# Reading the interface between a minibinder and enoyl-[acyl-carrier protein] reductase I

Our target was enoyl-[acyl-carrier protein] reductase I: MNEGGSFLSLTYIASEKAIPGYGGGMSSAKAQLESDTRTLAFEAGRKYGIRVNTISAGPLKSRAATAIGKSKEPGSRTFIEKAIDYSKANAPLAQDLYNDDVGNAGLFLLSPMARTITGITMYVDNGLHAMGMALDSASMVEEPVPESAKEPEMVSA

Our starting point was this 63-residue minibinder: MSREELRREYERFVEQLLETLLRLLAEMDGDEITYLVALPNPALNPYSVTAFSEEEVRAYVRR

Computed backbone of the complex, before any changes:
Amino acid sequence: MNEGGSFLSLTYIASEKAIPGYGGGMSSAKAQLESDTRTLAFEAGRKYGIRVNTISAGPLKSRAATAIGKSKEPGSRTFIEKAIDYSKANAPLAQDLYNDDVGNAGLFLLSPMARTITGITMYVDNGLHAMGMALDSASMVEEPVPESAKEPEMVSA
Amino acid sequence: MSREELRREYERFVEQLLETLLRLLAEMDGDEITYLVALPNPALNPYSVTAFSEEEVRAYVRR
């Protein structure tokens, strides 16, 4: 008996990478969610023709997230504010991420257009997940060459 | 189905699903695992989306 349908959940990169400040056991819960996505995709797919996927969303710039994450201390940034700044500085796509971006990906995965897609984690994060090094790390910034170390050639304009 | 009918059905799907999805995303509790579930029901609303807990998902699949 094949009814069809689609299940969609949200996960976060902390499932697979250490993200300081993301706590409360949610890193482990998200890793379990990603594993369960594969198992449920098999079970629900064979029994009901139901597809099961999850979206690993980058940090979202939204009114709800801003309200929840407000810092009570002057001059400090919330976790989400830091995550947004880090993503803009280091992701292949240097731009903000909005609820609509995740919504559009979710729309595709929940729709018949994704009829052969099940059991996956889809990244919607401006590509941040693919980066192995922070571009804005002090260790990645090239130091200026001291003038005394340059060849005696005249610097032209 | 004609191309015009397909276009109208797609537009209905997009409007209903996206509005519901964005509302549910805005209401999600970061301390819980929630599934957004779309099941076909041509008699009522073929593109409605609801929220299930982990327990509800497990119970559905176990049926």
């Amino acid at each position: 008996m094949n009814e069809g349908g689609s299940f969609l959940s949200l996960t976060y990169i902390a499932s697979e990478k250490a993200i300081p400040g993301y706590g409360g056991g949610m890193s482990s819960a998200k890793a379990q969610l990603e594993s369960d996505t594969r198992t449920l995709a098999f079970e629900a797919g064979r029994k009901y023709g139901i597809r099961v996927n999850t979206i690993s969303a980058g940090p979202l710039k939204s009114r709800a997230a801003t309200a929840i994450g407000k810092s009570k201390e002057p001059g400090s940034r919330t976790f989400i504010e830091k995550a947004i700044d880090y993503s803009k500085a280091n992701a292949p796509l240097a731009q903000d991420l909005y609820n609509d971006d995740v919504g559009n990906a979710g729309l595709f995965l929940l729709s018949p257009m994704a009829r052969t897609i099940t059991g996956i984690t889809m990244y919607v994060d401006n590509g941040l997940h693919a980066m192995g090094m922070a571009l804005d790390s002090a260790s990645m910034v090239e130091e200026p060459v001291p003038e005394s170390a340059k060849e005696p050639e005249m610097v032209s304009a | 189905m004609s191309r015009e009918e397909l276009r109208r059905e797609y537009e209905r799907f997009v409007e209903q699903l996206l509005e519901t999805l964005l509302r549910l995303l805005a209401e999600m509790d970061g301390d819980e695992i929630t599934y957004l579930v779309a099941l076909p029901n041509p008699a009522l609303n073929p593109y409605s989306v609801t929220a299930f807990s982990e327990e509800e998902v497990r119970a559905y699949v176990r049926r």

Let's begin with the site. The binder's first strand paired, backbone to backbone, with the target strand carrying S6 and L8. Its first helix lay along the target helix containing G103 and L107, while its second helix reached target F7, D36, L40 and K47.

Every structure here was computed, and every outcome reflects a predicted interface, with no affinity measured. In each round, a script made one change to the parent sequence, meaning the best design up to that point.

## 1. Y to F at position 35

Changing Y to F at position 35 was predicted to diminish binding. In the parent, this first-strand tyrosine rested against target S9, L33 and L40. Phenylalanine lacks only the hydroxyl, so that group probably mattered, but the variant could not be placed reliably enough to show how.

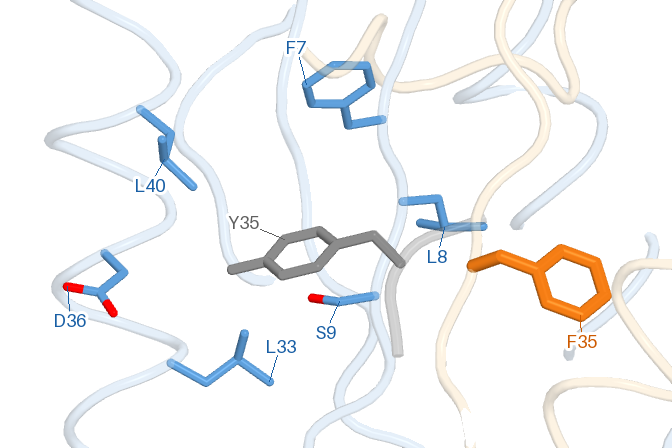
Y to F at position 35, overlaid on the parent's pose, with the old side chain gray, the new one orange and target residues, including S9, L33 and L40, blue. In every panel, a dashed line is a polar contact in that particular model; the description keeps to bonds found in a majority of the models.

## 2. L to M at position 17

With L to M at position 17, the modelled interaction got weaker. The leucine, in the first helix, had touched target L107. Methionine is also nonpolar but more flexible, and may have fitted less snugly, though the variant's position on the target was uncertain.

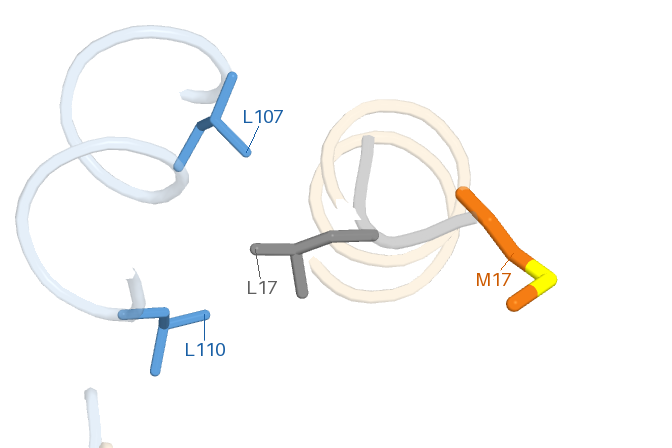
L to M at position 17, overlaid on the parent's pose beside target L107 and L110.

## 3. I to M at position 33

The change of I to M at position 33 ranked worse. From a binder loop, isoleucine had leaned on target K30 and L33. No dependable arrangement emerged for the variant, so we can only infer that this spot preferred a compact, branched side chain.

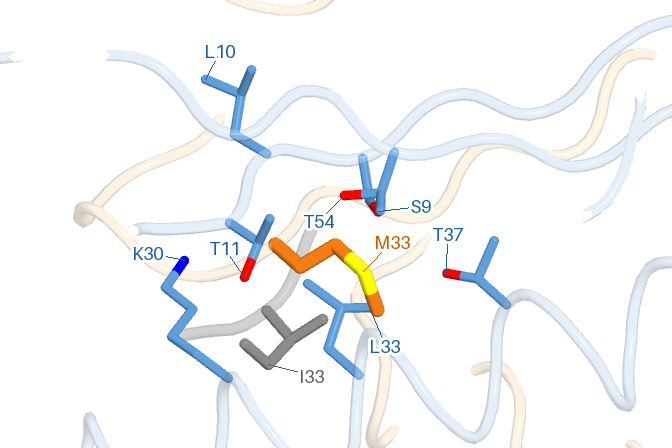
I to M at position 33, superimposed on the parent's pose near target L10, K30 and L33.

## 4. R to E at position 62

Replacing R with E at position 62 was predicted to diminish binding, so the starting design remained the parent. This second-helix arginine had only grazed target K47. You might expect an acid to suit a neighbouring lysine, but the variant had no trustworthy placement, and the contacts left the result unexplained.

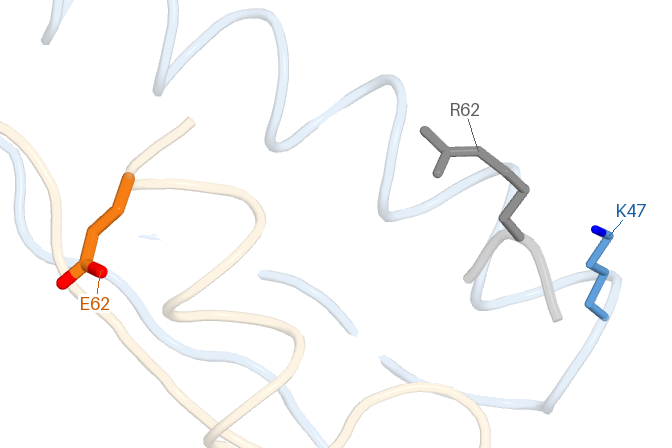
R to E at position 62, superimposed on the parent's pose beside target K47.

## 5. P to G at position 46

P to G at position 46 ranked better, and the variant became the parent sequence. Neither residue, in the binder's second strand, kept up any contact with the target. Elsewhere, binder Y10 came against target M113, and binder G30 gained a backbone hydrogen bond to target K30. Meanwhile binder L17, I33 and L39 let go of target L107, K30 and I50, respectively.

Proline restricts the backbone and lacks the amide hydrogen used in strand pairing. Removing it may have let the binder settle differently, an indirect effect.

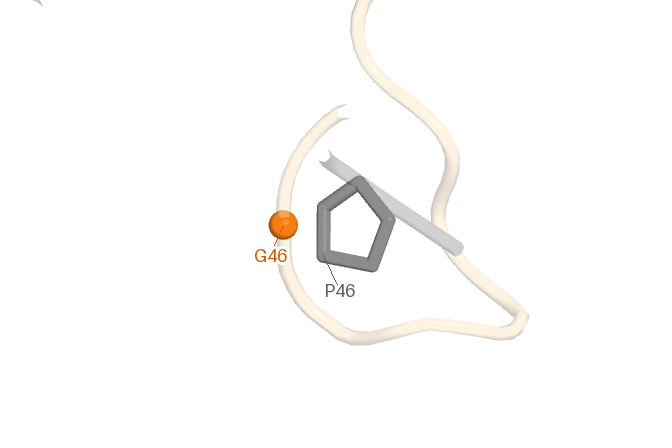
P to G at position 46, with no target residue near enough to be drawn.

## 6. L to V at position 21

With L to V at position 21, the modelled interaction got far stronger, and the change was carried forward. From the first helix, leucine had reached target G103, G106, L107 and L110; valine kept only L107 and L110. Binder L25, I33 and Y35, however, picked up target G103, K30 and L8, respectively, although binder G30 lost its hydrogen bond.

Why might a shorter side chain help? Glycines leave the target helix's backbone exposed, and leucine may have propped the binder away from that flat surface.

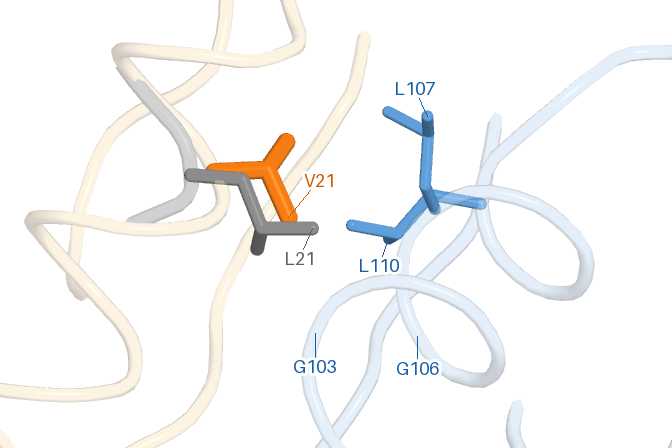
L to V at position 21, with target G103, G106, L107 and L110.

## 7. L to Y at position 6

L to Y at position 6 ranked worse than the new parent. Near the start of the first helix, leucine had covered target P112 and M113, whereas tyrosine lay against target R115 instead. Giving up that nonpolar patch was the likely cost.

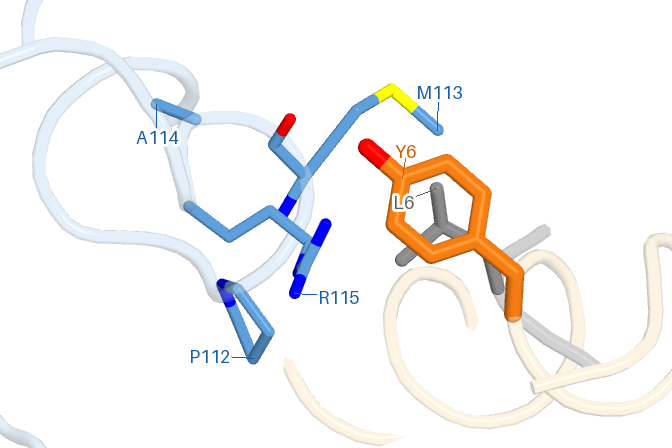
L to Y at position 6, near target P112, M113 and R115.

## 8. I to E at position 33

Changing I to E at position 33 was predicted to diminish binding sharply. The loop isoleucine had nestled against target K30 and L33, and the variant gave no credible bound arrangement. Glutamate could in principle pair with the lysine, but putting a charge against leucine is costly. Together with the methionine result, this suggested a need for both nonpolar character and a particular shape.

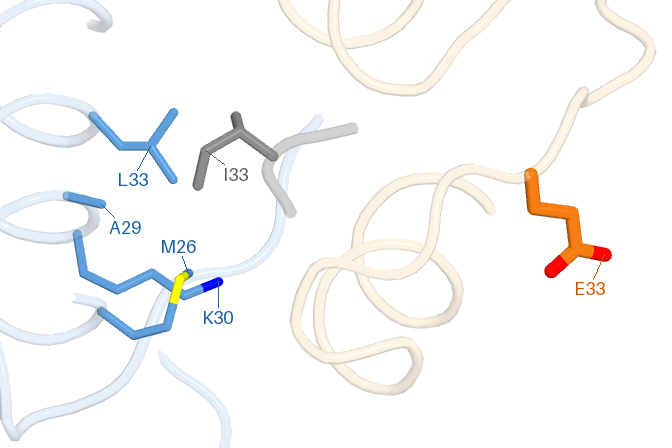
I to E at position 33, overlaid on the parent's pose with target M26, A29, K30 and L33.

## 9. Y to F at position 60

Y to F at position 60 ranked about the same, and the parent stayed. This second-helix tyrosine had hydrogen-bonded to target N2. Phenylalanine lost that bond, kept the backbone bond to target Y48, and settled against target F7, Y48 and I50. The nonpolar contact apparently offset the polar loss.

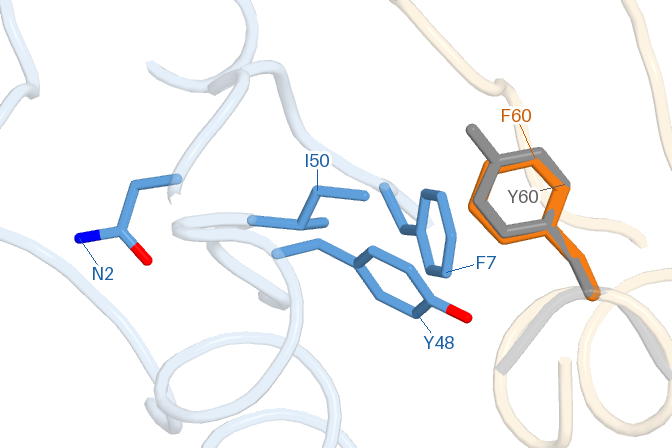
Y to F at position 60, among target N2, F7, Y48 and I50.

## 10. L to A at position 18

The change of L to A at position 18 was predicted to boost binding, and it entered the parent sequence. Both residues touched target L107 from the first helix, so the contacts did not explain the gain. Perhaps alanine, which readily forms helices, supplied the useful contact without excess bulk.

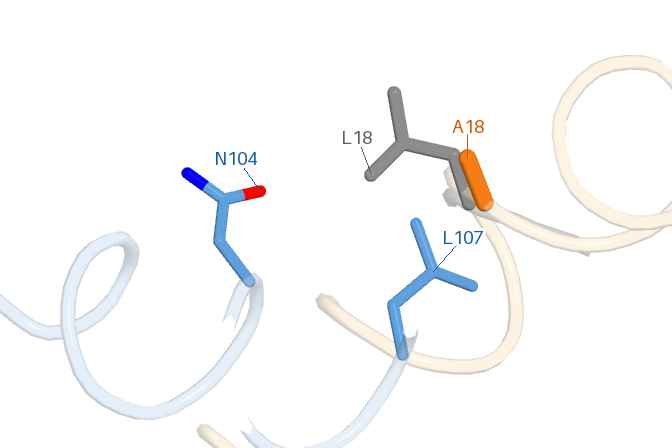
L to A at position 18, beside target N104 and L107.

## 11. L to W at position 25

After L to W at position 25, the modelled interaction got weaker. This first-helix leucine had sat against target L8, L10 and G103. Tryptophan kept those partners and added target I55 and V102, but binder M28 lost target L10, and binder V61 lost target E43 and A44. The large ring seemed to make its own contacts at the expense of the wider fit.

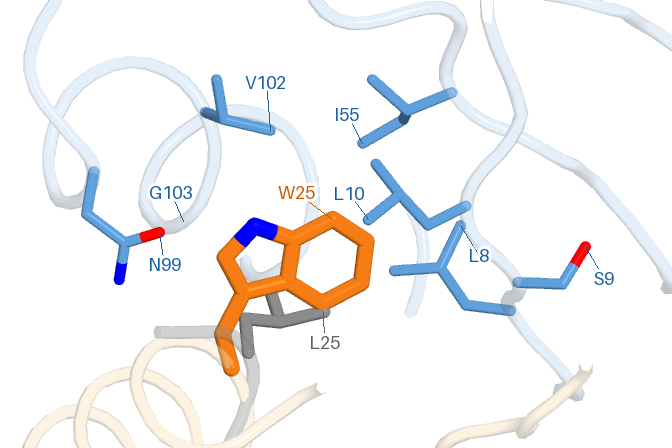
L to W at position 25, with target L8, L10, I55, V102 and G103.

## 12. R to H at position 58

R to H at position 58 left predicted binding essentially unchanged and was not kept. In the second helix, arginine had formed a salt bridge with target D36. Histidine hydrogen-bonded to that aspartate and lay against both it and target L40, while binder Y60 gained contact with target F7. A full positive charge therefore appeared dispensable.

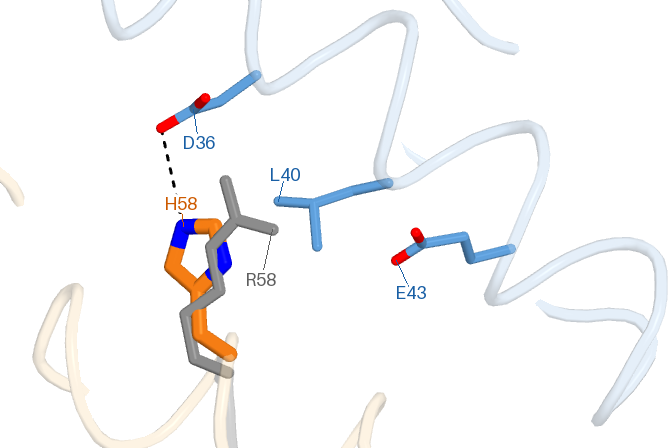
R to H at position 58, near target D36, L40 and E43.

## 13. R to S at position 62

With R to S at position 62, the design ranked level with the parent, which stayed in place. Both residues merely brushed target K47 from the end of the second helix. Since arginine could go without penalty, the earlier result here probably reflected something about glutamate itself.

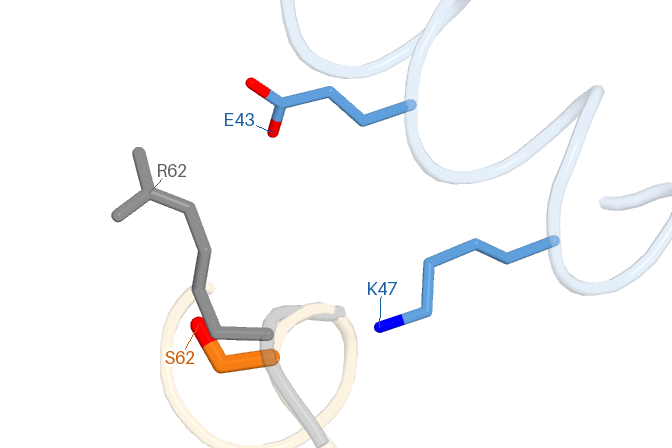
R to S at position 62, beside target E43 and K47.

## 14. A to L at position 38

A to L at position 38 ranked worse. This first-strand position kept its backbone pairing with target S6, and leucine also reached target L110. But binder L36 lost that same L110, binder Y35 lost target L8, and binder Y47 lost target P112. The larger side chain may have crowded out residues that were already well placed.

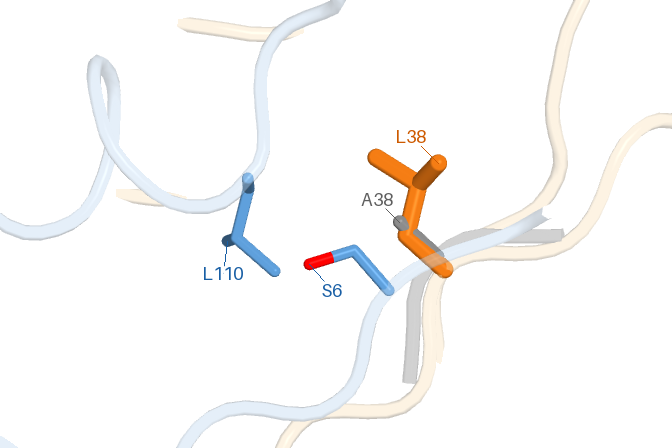
A to L at position 38, with target S6 and L110.

## 15. V to R at position 37

Changing V to R at position 37 weakened the modelled interaction. Like valine, arginine rested on target F7 from the first strand, and it added a salt bridge to target E3. Binder L22 gained target D100, binder I33 moved from target K30 to A29, and binder Y35 gained target F7. However, binder Y35 and V57 both lost target L40. A salt bridge to a loop near the target's terminus was plausibly poor compensation for that nonpolar contact.

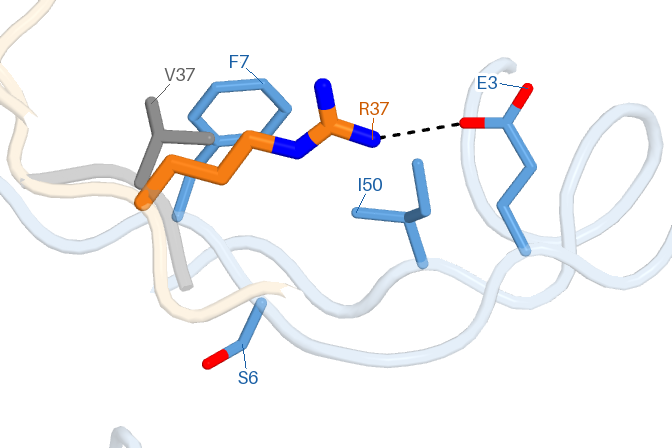
V to R at position 37, among target E3, S6, F7 and I50.

## 16. L to K at position 22

L to K at position 22 made no clear difference to predicted binding, so leucine remained. It had touched target G103 from the first helix. Lysine kept that contact, formed a salt bridge with target D100 and hydrogen-bonded to target N104, while binder L25 lost target G103. Polar groups must shed water to pair, which may be why the new bonds brought no net gain.

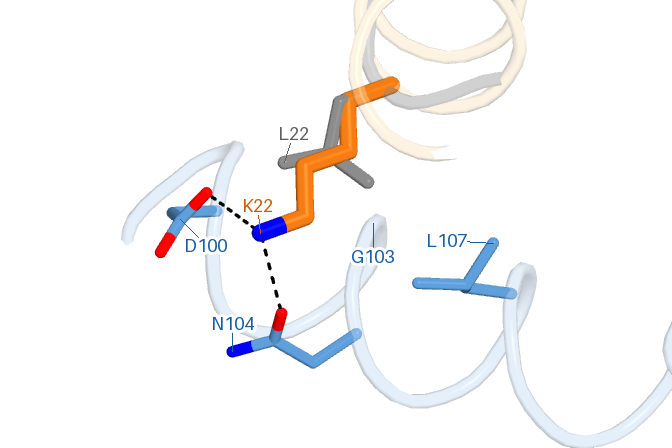
L to K at position 22, with target D100, G103, N104 and L107.

## 17. Y to F at position 60

Y to F at position 60, now in the parent carrying A18, ranked about the same and was not adopted. Here tyrosine had hydrogen-bonded to target E3 and touched target I50. Phenylalanine gave up the E3 bond, met target F7, Y48 and I50, and preserved the backbone bond to Y48. Again, the trade looked even.

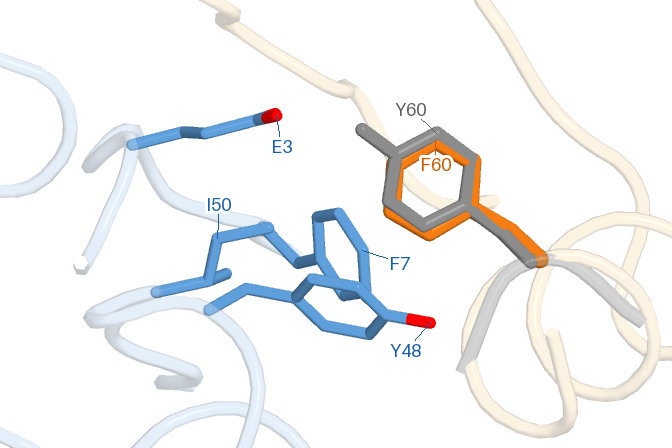
Y to F at position 60, among target E3, F7, Y48 and I50.

## 18. V to I at position 61

With V to I at position 61, the modelled interaction held steady, and the parent was retained. Both second-helix residues touched target F7, L40 and A44 and made a backbone hydrogen bond to target K47. Isoleucine added a backbone bond to target Y48 but lost target E43, and binder V57 lost target L40. The gain and losses seemed to cancel.

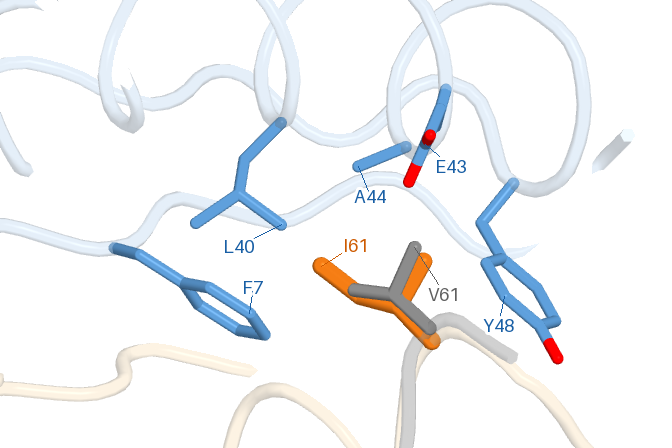
V to I at position 61, with target F7, L40, E43, A44 and Y48.

## The overall best design and what this target wants

The best design combined L to A at position 18, L to V at position 21 and P to G at position 46, and it ranked far better than the start.

Here is its sequence: MSREELRREYERFVEQLAETVLRLLAEMDGDEITYLVALPNPALNGYSVTAFSEEEVRAYVRR

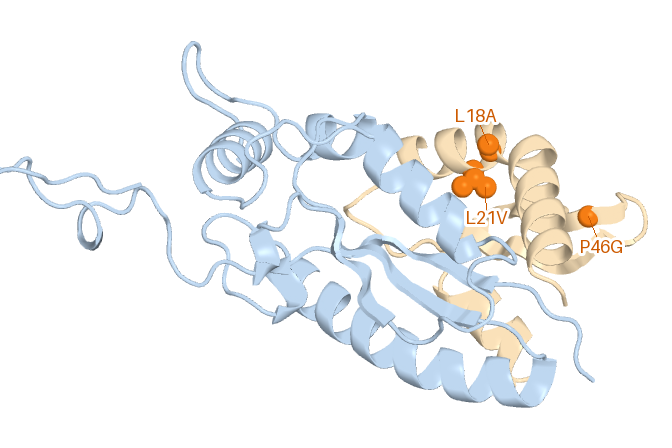
The whole final complex, with the target pale blue, the binder pale orange and side chains that differ from the start as orange spheres.

So what should you take away? The predictions favored a paired strand flanked by nonpolar contacts. Binder L36 and A38 bonded to the backbone of target L8 and S6. Binder V37, V57 and V61 covered target F7, while binder F13, V14, A18 and V21 gathered around target L107.

On the binder, they favored small nonpolar side chains at 18 and 21, leucine at 6 and 25, isoleucine at 33, tyrosine at 35 and glycine over proline at 46. Leucine also beat methionine at 17 in the starting design. There was more freedom elsewhere: lysine served about as well at 22, as did histidine at 58, phenylalanine at 60, isoleucine at 61 and serine at 62.

The predictions argued against glutamate at 33 or 62, arginine at 37, and extra bulk at 6, 25 or 38. Above all, they favored side chains that left room for the rest of the binder to meet the target, even when a larger one could reach further.